Client: The target is a bacterial SDR family oxidoreductase: FALVARKGMTAYAASKAAANAFTKSLGLELAEYGIRCNVVAPGSTDTPMLRAMLGDSSDAGLVAGSLGDYKPGIPLGRVAQPQHIADAVAFLLSDQAAHITMHTLVVDGGATLGV

The starting minibinder is: MTPEEAREIIDSLKGQPPEEIEARLREHLPDFRVRVEQRGDNLLIGLPARDGAPEDIQYVVINRAAELLLQ

In silico complex, binder last:
């Protein structure tokens, strides 16, 4: 589900697969010490780099999606803010996530339907 | 990555500072511009694809990493 060319979509999938595999292996080794290991997988996030990529265009296309380009939209109706990603990271690091390990938490406003 | 490769990586990271952890991970994940950040006792490992969009960064977050990995 890349905003960019088909190559960018491949790179995203490879990054997600690597993080998942690394986290499961590392999480198994660390679990005996009570150390948790999880992944935060962000979707489109309002950063200087995203704005540079859009140029003068708004982010409305990212929110709406494009069937013709095989790009899902964002059901929550906005690109994420960096704080949304930071909050997910803080939660997974906190004691409130004490029984959560080897999990990938997707933070994309529903763009991938949670997968 | 195989479980054996992951175990070797983990063993090599024990007691290492963040910059050494970063260097070791980059050897095993050459297609990624791995970034390692220590945040108190926790560790964040950013896995941006080398040729991917900047927002394609996955974050591996490890609580209490200082007790085992960071010395």
């Amino acid at each position: 589900f890349a905003l960019v060319a088909r190559k960018g979509m491949t790179a995203y999938a490879a990054s997600k697969a690597a993080a998942n595999a690394f986290t499961k292996s590392l999480g198994l080794e660390l679990a005996e010490y009570g150390i948790r290991c999880n992944v935060v997988a962000p979707g489109s996030t309002d950063t200087p780099m995203l704005r540079a990529m859009l140029g003068d265009s708004s982010d409305a296309g990212l929110v709406a999606g494009s069937l013709g380009d095989y790009k899902p939209g964002i059901p929550l109706g906005r690109v994420a803010q960096p704080q949304h990603i930071a909050d997910a990271v803080a939660f997974l690091l906190s004691d409130q996530a004490a029984h959560i390990t080897m999990h990938t938490l997707v933070v994309d406003g529903g763009a991938t339907l949670g997968v | 990555m195989t479980p054996e490769e992951a175990r070797e990586i983990i063993d090599s990271l024990k007691g290492q500072p963040p910059e050494e952890i970063e260097a070791r991970l980059r050897e095993h994940l050459p297609d990624f511009r791995v970034r390692v950040e220590q945040r108190g006792d926790n560790l964040l490992i950013g896995l941006p694809a080398r040729d991917g969009a900047p927002e394609d960064i996955q974050y591996v977050v490890i609580n209490r990493a200082a007790e085992l990995l960071l010395q």

Consultant: All structures and binding changes here are computed predictions, unconfirmed by measurement.

Client: Binder P3 grazes target S25, I45 meets target F22, and L47 touches target A19 and hydrogen-bonds through its backbone to S15. How does P3Y+I45L+L47D fare against the start?

Consultant: Far worse in prediction, with no reliable pose, so the start remains the running best. Burying aspartate's charge beside target A19 is a plausible cause.

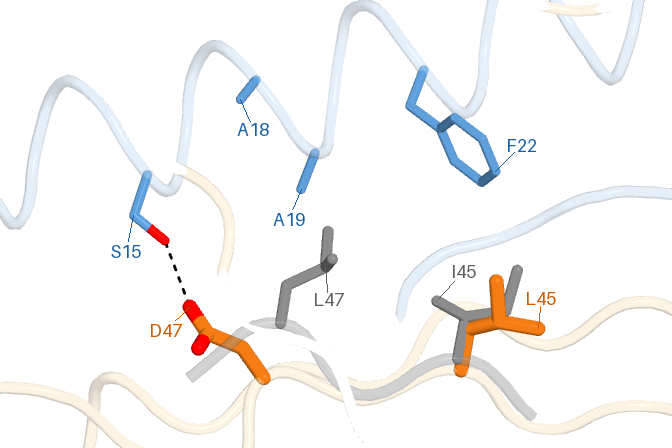
L47D and I45L near target S15, A19 and F22, with old side chains gray, new ones orange and target residues blue. Each close-up shows one of several predicted models, with close polar atoms joined by dashes; a bond that most other predictions lack is treated as absent in the text.

Client: Binder V60, in the third strand, contacts target A19 and F22, R64 hydrogen-bonds to target G34's backbone, and L68 touches target I35. Would V60A+R64K+L68F be a step backward?

Consultant: Yes, predicted binding worsens. Binder F68 adds target L30 and Y33, but A60 loses valine's packing and K64 the hydrogen bond, which probably outweighs that.

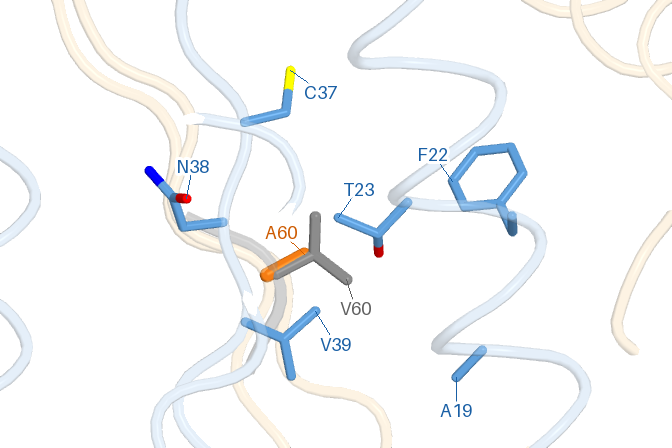
V60A near target A19, F22 and N38.

Client: Binder M1 rests on target F22, and Q58 on target S15, K16, A19 and A41. Is M1Y+Q58Y a gain or a loss?

Consultant: A large predicted loss, without a dependable pose. Tyrosine may be too bulky at 58, though neither edit is isolated.

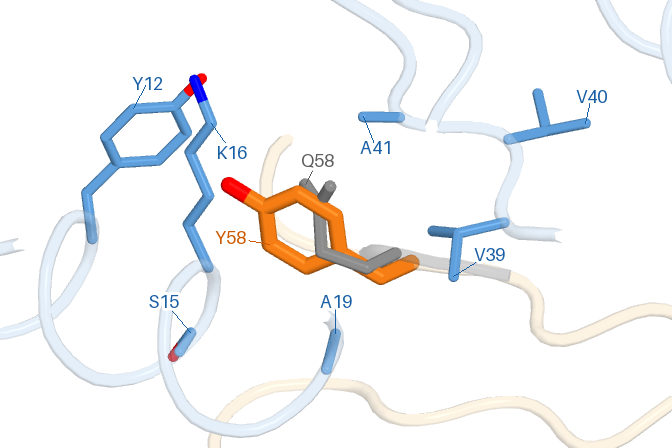
Q58Y near target S15, K16, A19 and A41.

Client: In the binder's second strand, P48 has no steady contact and A49 touches target A11. How does P48L+A49S fare?

Consultant: Better in prediction, making this design the running best. Binder L48 grazes target S15, while S49 keeps target A11 and takes over binder L47's backbone bond to S15. Removing proline may let the strand settle.

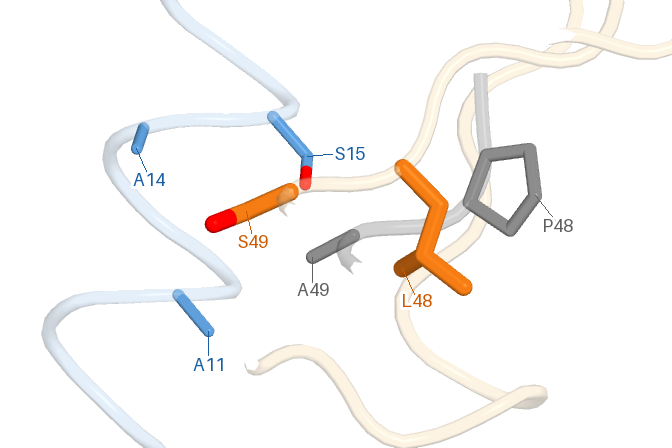
P48L and A49S near target A11, A14 and S15.

Client: Binder Q58 lies against target S15 and K16; V61 pairs backbones with target N38 and contacts V89, L92 and L93. Would Q58E+V61S be a step backward?

Consultant: Yes, modelled binding worsens. Binder E58 loses target S15; S61 adds a hydrogen bond to target N38 but loses V89 and L92. Serine probably covers that greasy patch poorly.

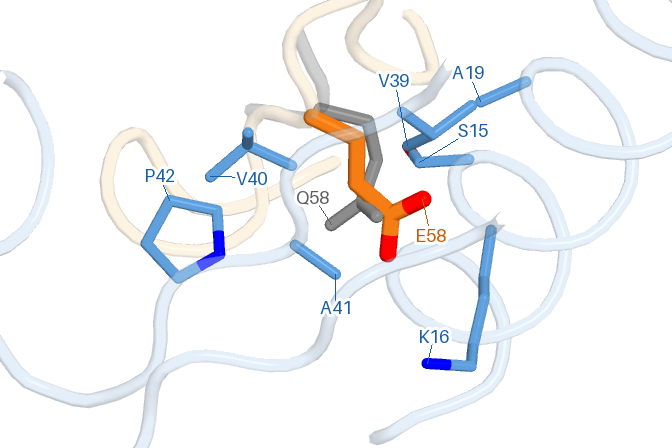
Q58E near target S15, K16 and A41.

Client: Binder A6 touches target S25, V61 covers that patch, and L68 grazes target L30. Is A6R+V61F+L68V a gain or a loss?

Consultant: A large computed loss, although binder R6 gains a salt bridge to target E29 and V68 meets target Y33. Binder F61 leaves target L92 and L93, and Y59 unpairs from target V40, suggesting the ring displaces the strand.

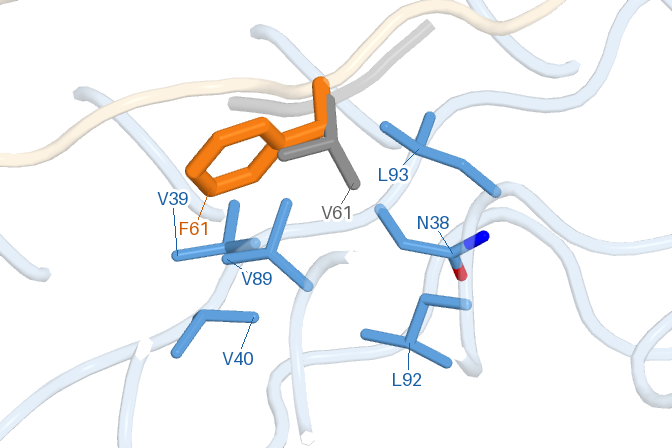
V61F near target V40, V89, L92 and L93.

Client: Binder I9 grazes target F22, L44 touches target V89, and I62 meets target L26 and C37. How does I9L+L44M+I62E compare with the running best?

Consultant: Far worse in prediction, with no trustworthy pose. The other edits being mild, I suspect glutamate's charge at a nonpolar site.

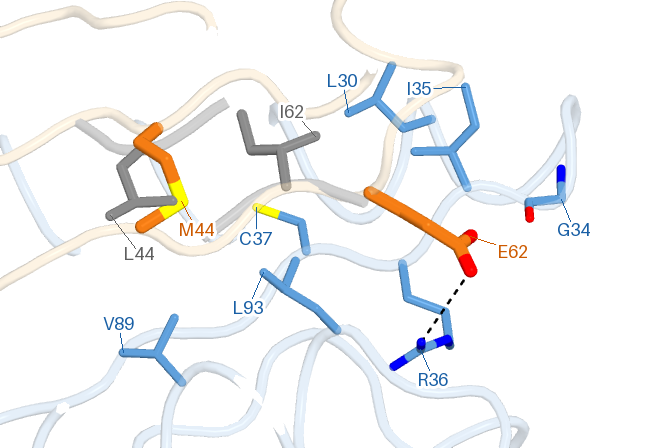
I62E and L44M near target L30, C37 and V89.

Client: Binder F32 contacts target A14 and A18, E55 skims target P42 and G43, and I62 meets target L26 and C37. Would F32D+E55N+I62N be a step backward?

Consultant: Yes, a large predicted one, and no clear pose emerges. Turning two hydrophobic contacts polar is the likely problem.

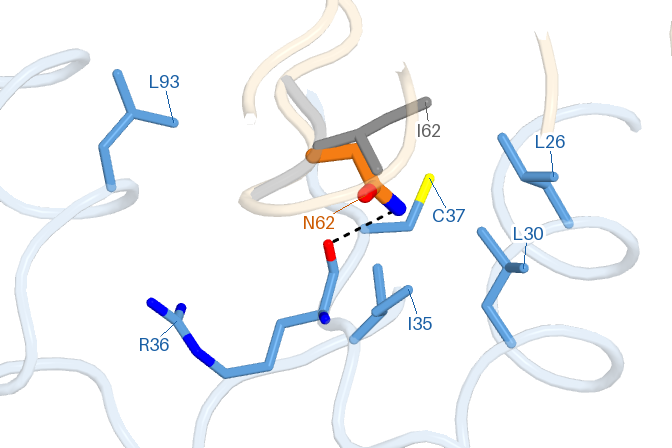
I62N near target L26, L30 and C37.

Client: Binder F32, in the first strand, sits on target A14 and A18, while G52, in a loop, brushes target A11. Is F32L+G52A a gain or a loss?

Consultant: A predicted gain, and the new running best. Binder L32 keeps target A18, A52 settles against target A11, and L29 gains target F22. Either leucine's fit or alanine's added methyl could help.

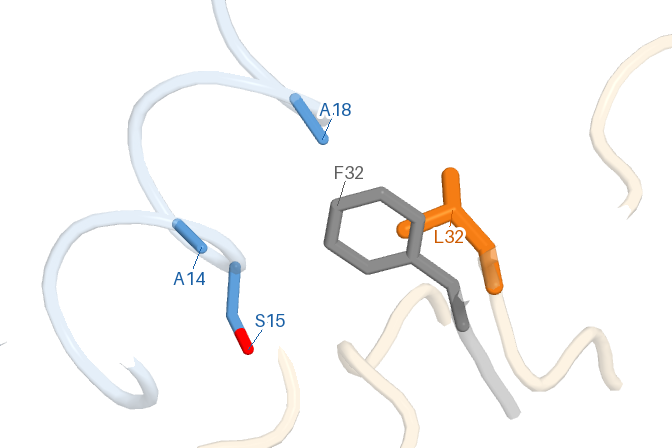
F32L near target A14, S15 and A18.

Client: In the binder's loops, P17 has no lasting contact and D56 touches target Y12. How does P17S+D56R fare?

Consultant: Worse in prediction. Binder S17 stays unengaged and R56 still touches target Y12. Binder M1, I10 and L29 lose some packing, but the local contacts don't explain why.

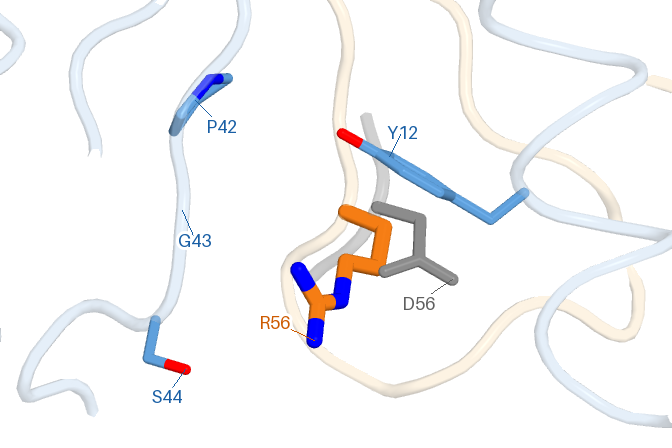
D56R near target Y12, G43 and S44.

Client: Binder R39 has no steady partner, I45 touches target F22, and R64 bonds to target G34. Would R39Y+I45F+R64G be a step backward?

Consultant: Yes, predicted binding worsens greatly. Binder Y39 remains free and F45 keeps target F22, but G64 loses the bond and V61 loses packing against target N38 and L92. Ring crowding or glycine's flexibility may contribute.

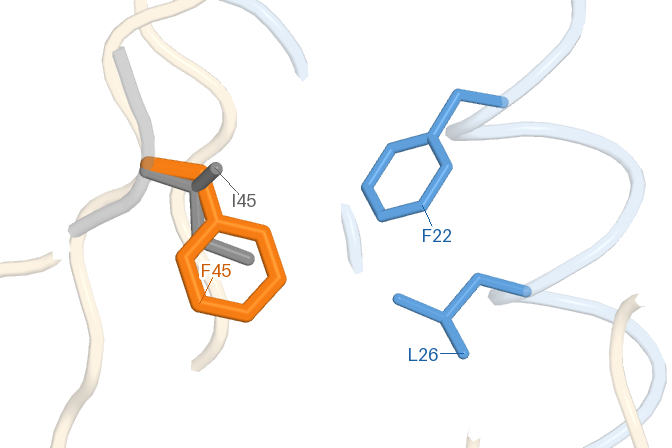
I45F near target F22 and L26.

Client: Binder L32 touches target A18, S49 now hydrogen-bonds to target A11 and S15, and Q58 contacts target S15, K16, A19 and A41. Is L32F+S49A+Q58P a gain or a loss?

Consultant: A predicted loss. Binder F32 keeps target A18, P58 trades target A41 for Y12, and A49 hydrogen-bonds only through its backbone. Losing serine's hydroxyl may matter, though it isn't isolated.

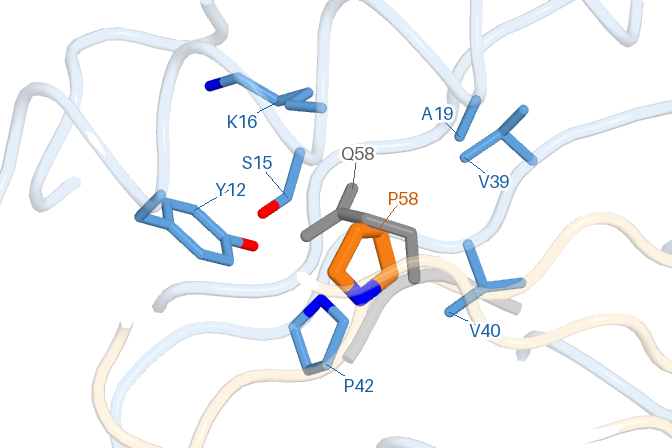
Q58P near target Y12, S15, K16 and A19.

Client: Binder V61 pairs with target N38 and covers V89, L92 and L93, R64 bonds to target G34, and Q71, at the binder's tail, has no lasting partner. How does V61P+R64V+Q71R fare?

Consultant: Far worse in prediction, and the binder cannot be placed with confidence. Proline lacks the backbone hydrogen that strand pairing uses, so it probably disrupts the pairing with target N38, though the other edits may contribute.

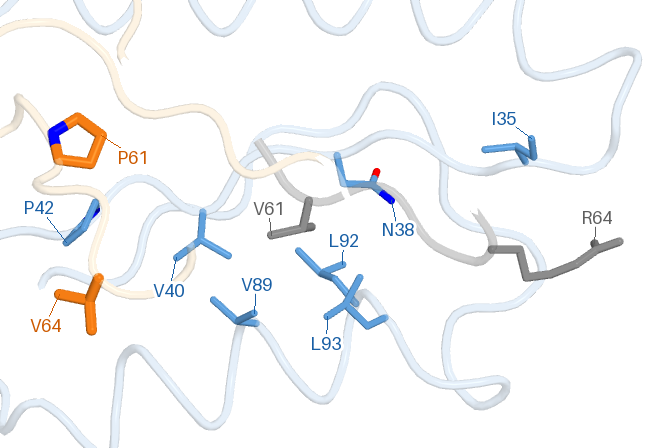
V61P and R64V near target I35, N38, V89 and L93, with the variant laid onto the earlier design's pose.

Client: Binder I10, in the first helix, contacts target L26, E29 and L30, L32 meets target A18, and P54 touches target M49. Would I10A+L32V+P54R be a step backward?

Consultant: Yes, modelled binding worsens. Binder A10 touches target F22 and L26, V32 moves to target S15, and R54 finds no steady partner. Reduced hydrophobic packing probably hurts.

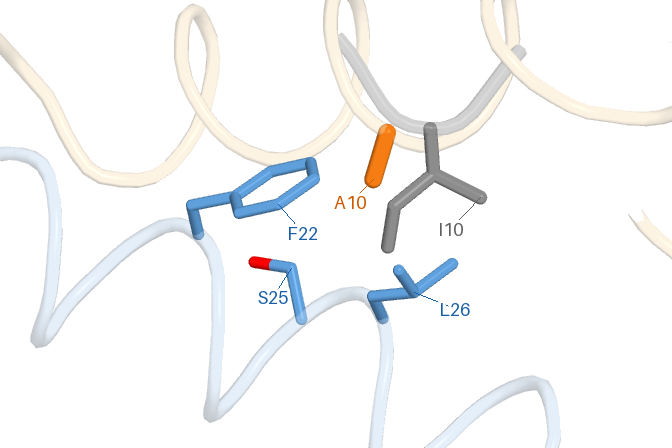
I10A near target F22, S25 and L26, with the old binder laid onto the new pose.

Client: Binder E20, in the second helix, has no steady contact, D56 touches target Y12, and Q58 meets target S15, K16, A19 and A41. Is E20V+D56R+Q58P a gain or a loss?

Consultant: A predicted gain, so this design becomes the running best. Binder V20 stays unengaged, R56 adds target G43 and S44, P58 trades target A41 for Y12, and binder E55 gains target M53. D56R and Q58P each appear in a losing design too, so context seems to matter: proline may shape the loop so that arginine fits. No edit is isolated, however.

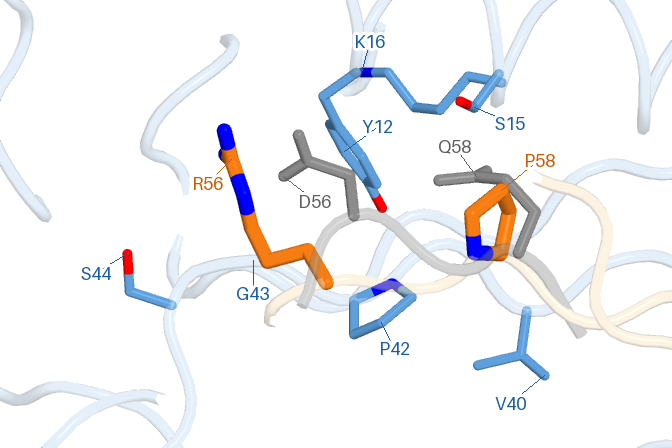
Q58P and D56R near target Y12, K16, G43 and S44.

Client: Binder R56 lies against target Y12, G43 and S44, while binder Y59 and N63 pair backbones with target V40 and R36, respectively. How does R56E+Y59E+N63E fare?

Consultant: Far worse in prediction, and the pose shifts. Binder E56 only skims target P48 and M49, while E59 and E63 have no steady partners. Three added negative charges along this edge may be too costly to shield from water.

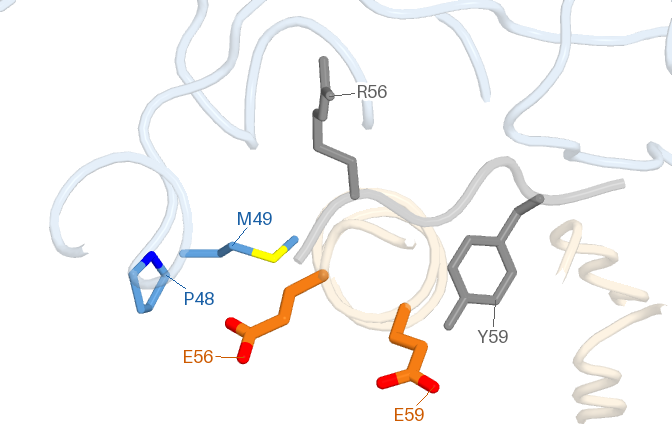
R56E and Y59E with target P48 and M49, the old binder laid onto the new pose.

Client: Binder N42 touches target L93, R56 meets target Y12, G43 and S44, and Y59 pairs with target V40. Would N42G+R56N+Y59M be a step backward?

Consultant: Yes, computed binding worsens. Binder M59 keeps the pairing, but G42 only grazes target L93 and N56 retains just target Y12. The shorter residues probably cover too little surface.

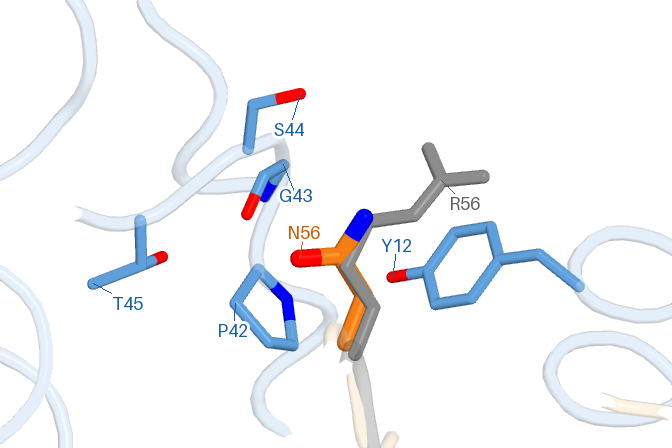
R56N near target Y12, G43 and S44.

Client: Which design is best overall?

Consultant: The one carrying E20V+F32L+P48L+A49S+G52A+D56R+Q58P. It is predicted to bind far better than the start, with a confidently modelled interface. Its sequence is: MTPEEAREIIDSLKGQPPEVIEARLREHLPDLRVRVEQRGDNLLIGLLSRDAAPERIPYVVINRAAELLLQ

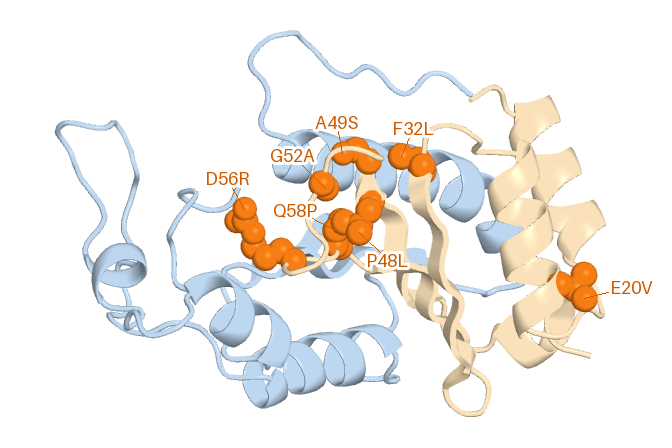
The final complex, with the target pale blue, the binder pale orange and side chains that differ from the start as orange spheres.

Client: What does this target want from a binder?

Consultant: The predictions favor backbone pairing of binder 59, 61 and 63 with target V40, N38 and R36, supported by branched nonpolar side chains at binder 60, 61 and 62. Valine at 61 suits the patch of target V89, L92 and L93.

Along the target helix from A18 to L30, they favor aliphatic side chains at binder 1, 10, 25, 29, 32 and 47, with binder R7 forming a salt bridge to target E29. Near target A11, Y12 and S15, they favor small residues, binder S49 for hydrogen bonding and A52 for packing, along with R56 and P58 together.

Since the edits come in groups, the warnings are inferences: avoid charged or polar residues at binder 47 and 62, serine, phenylalanine or proline at 61, tyrosine at 58, alanine at 10 or 60, and glutamates along the pairing edge. Every design replacing binder R64 also fares worse in prediction.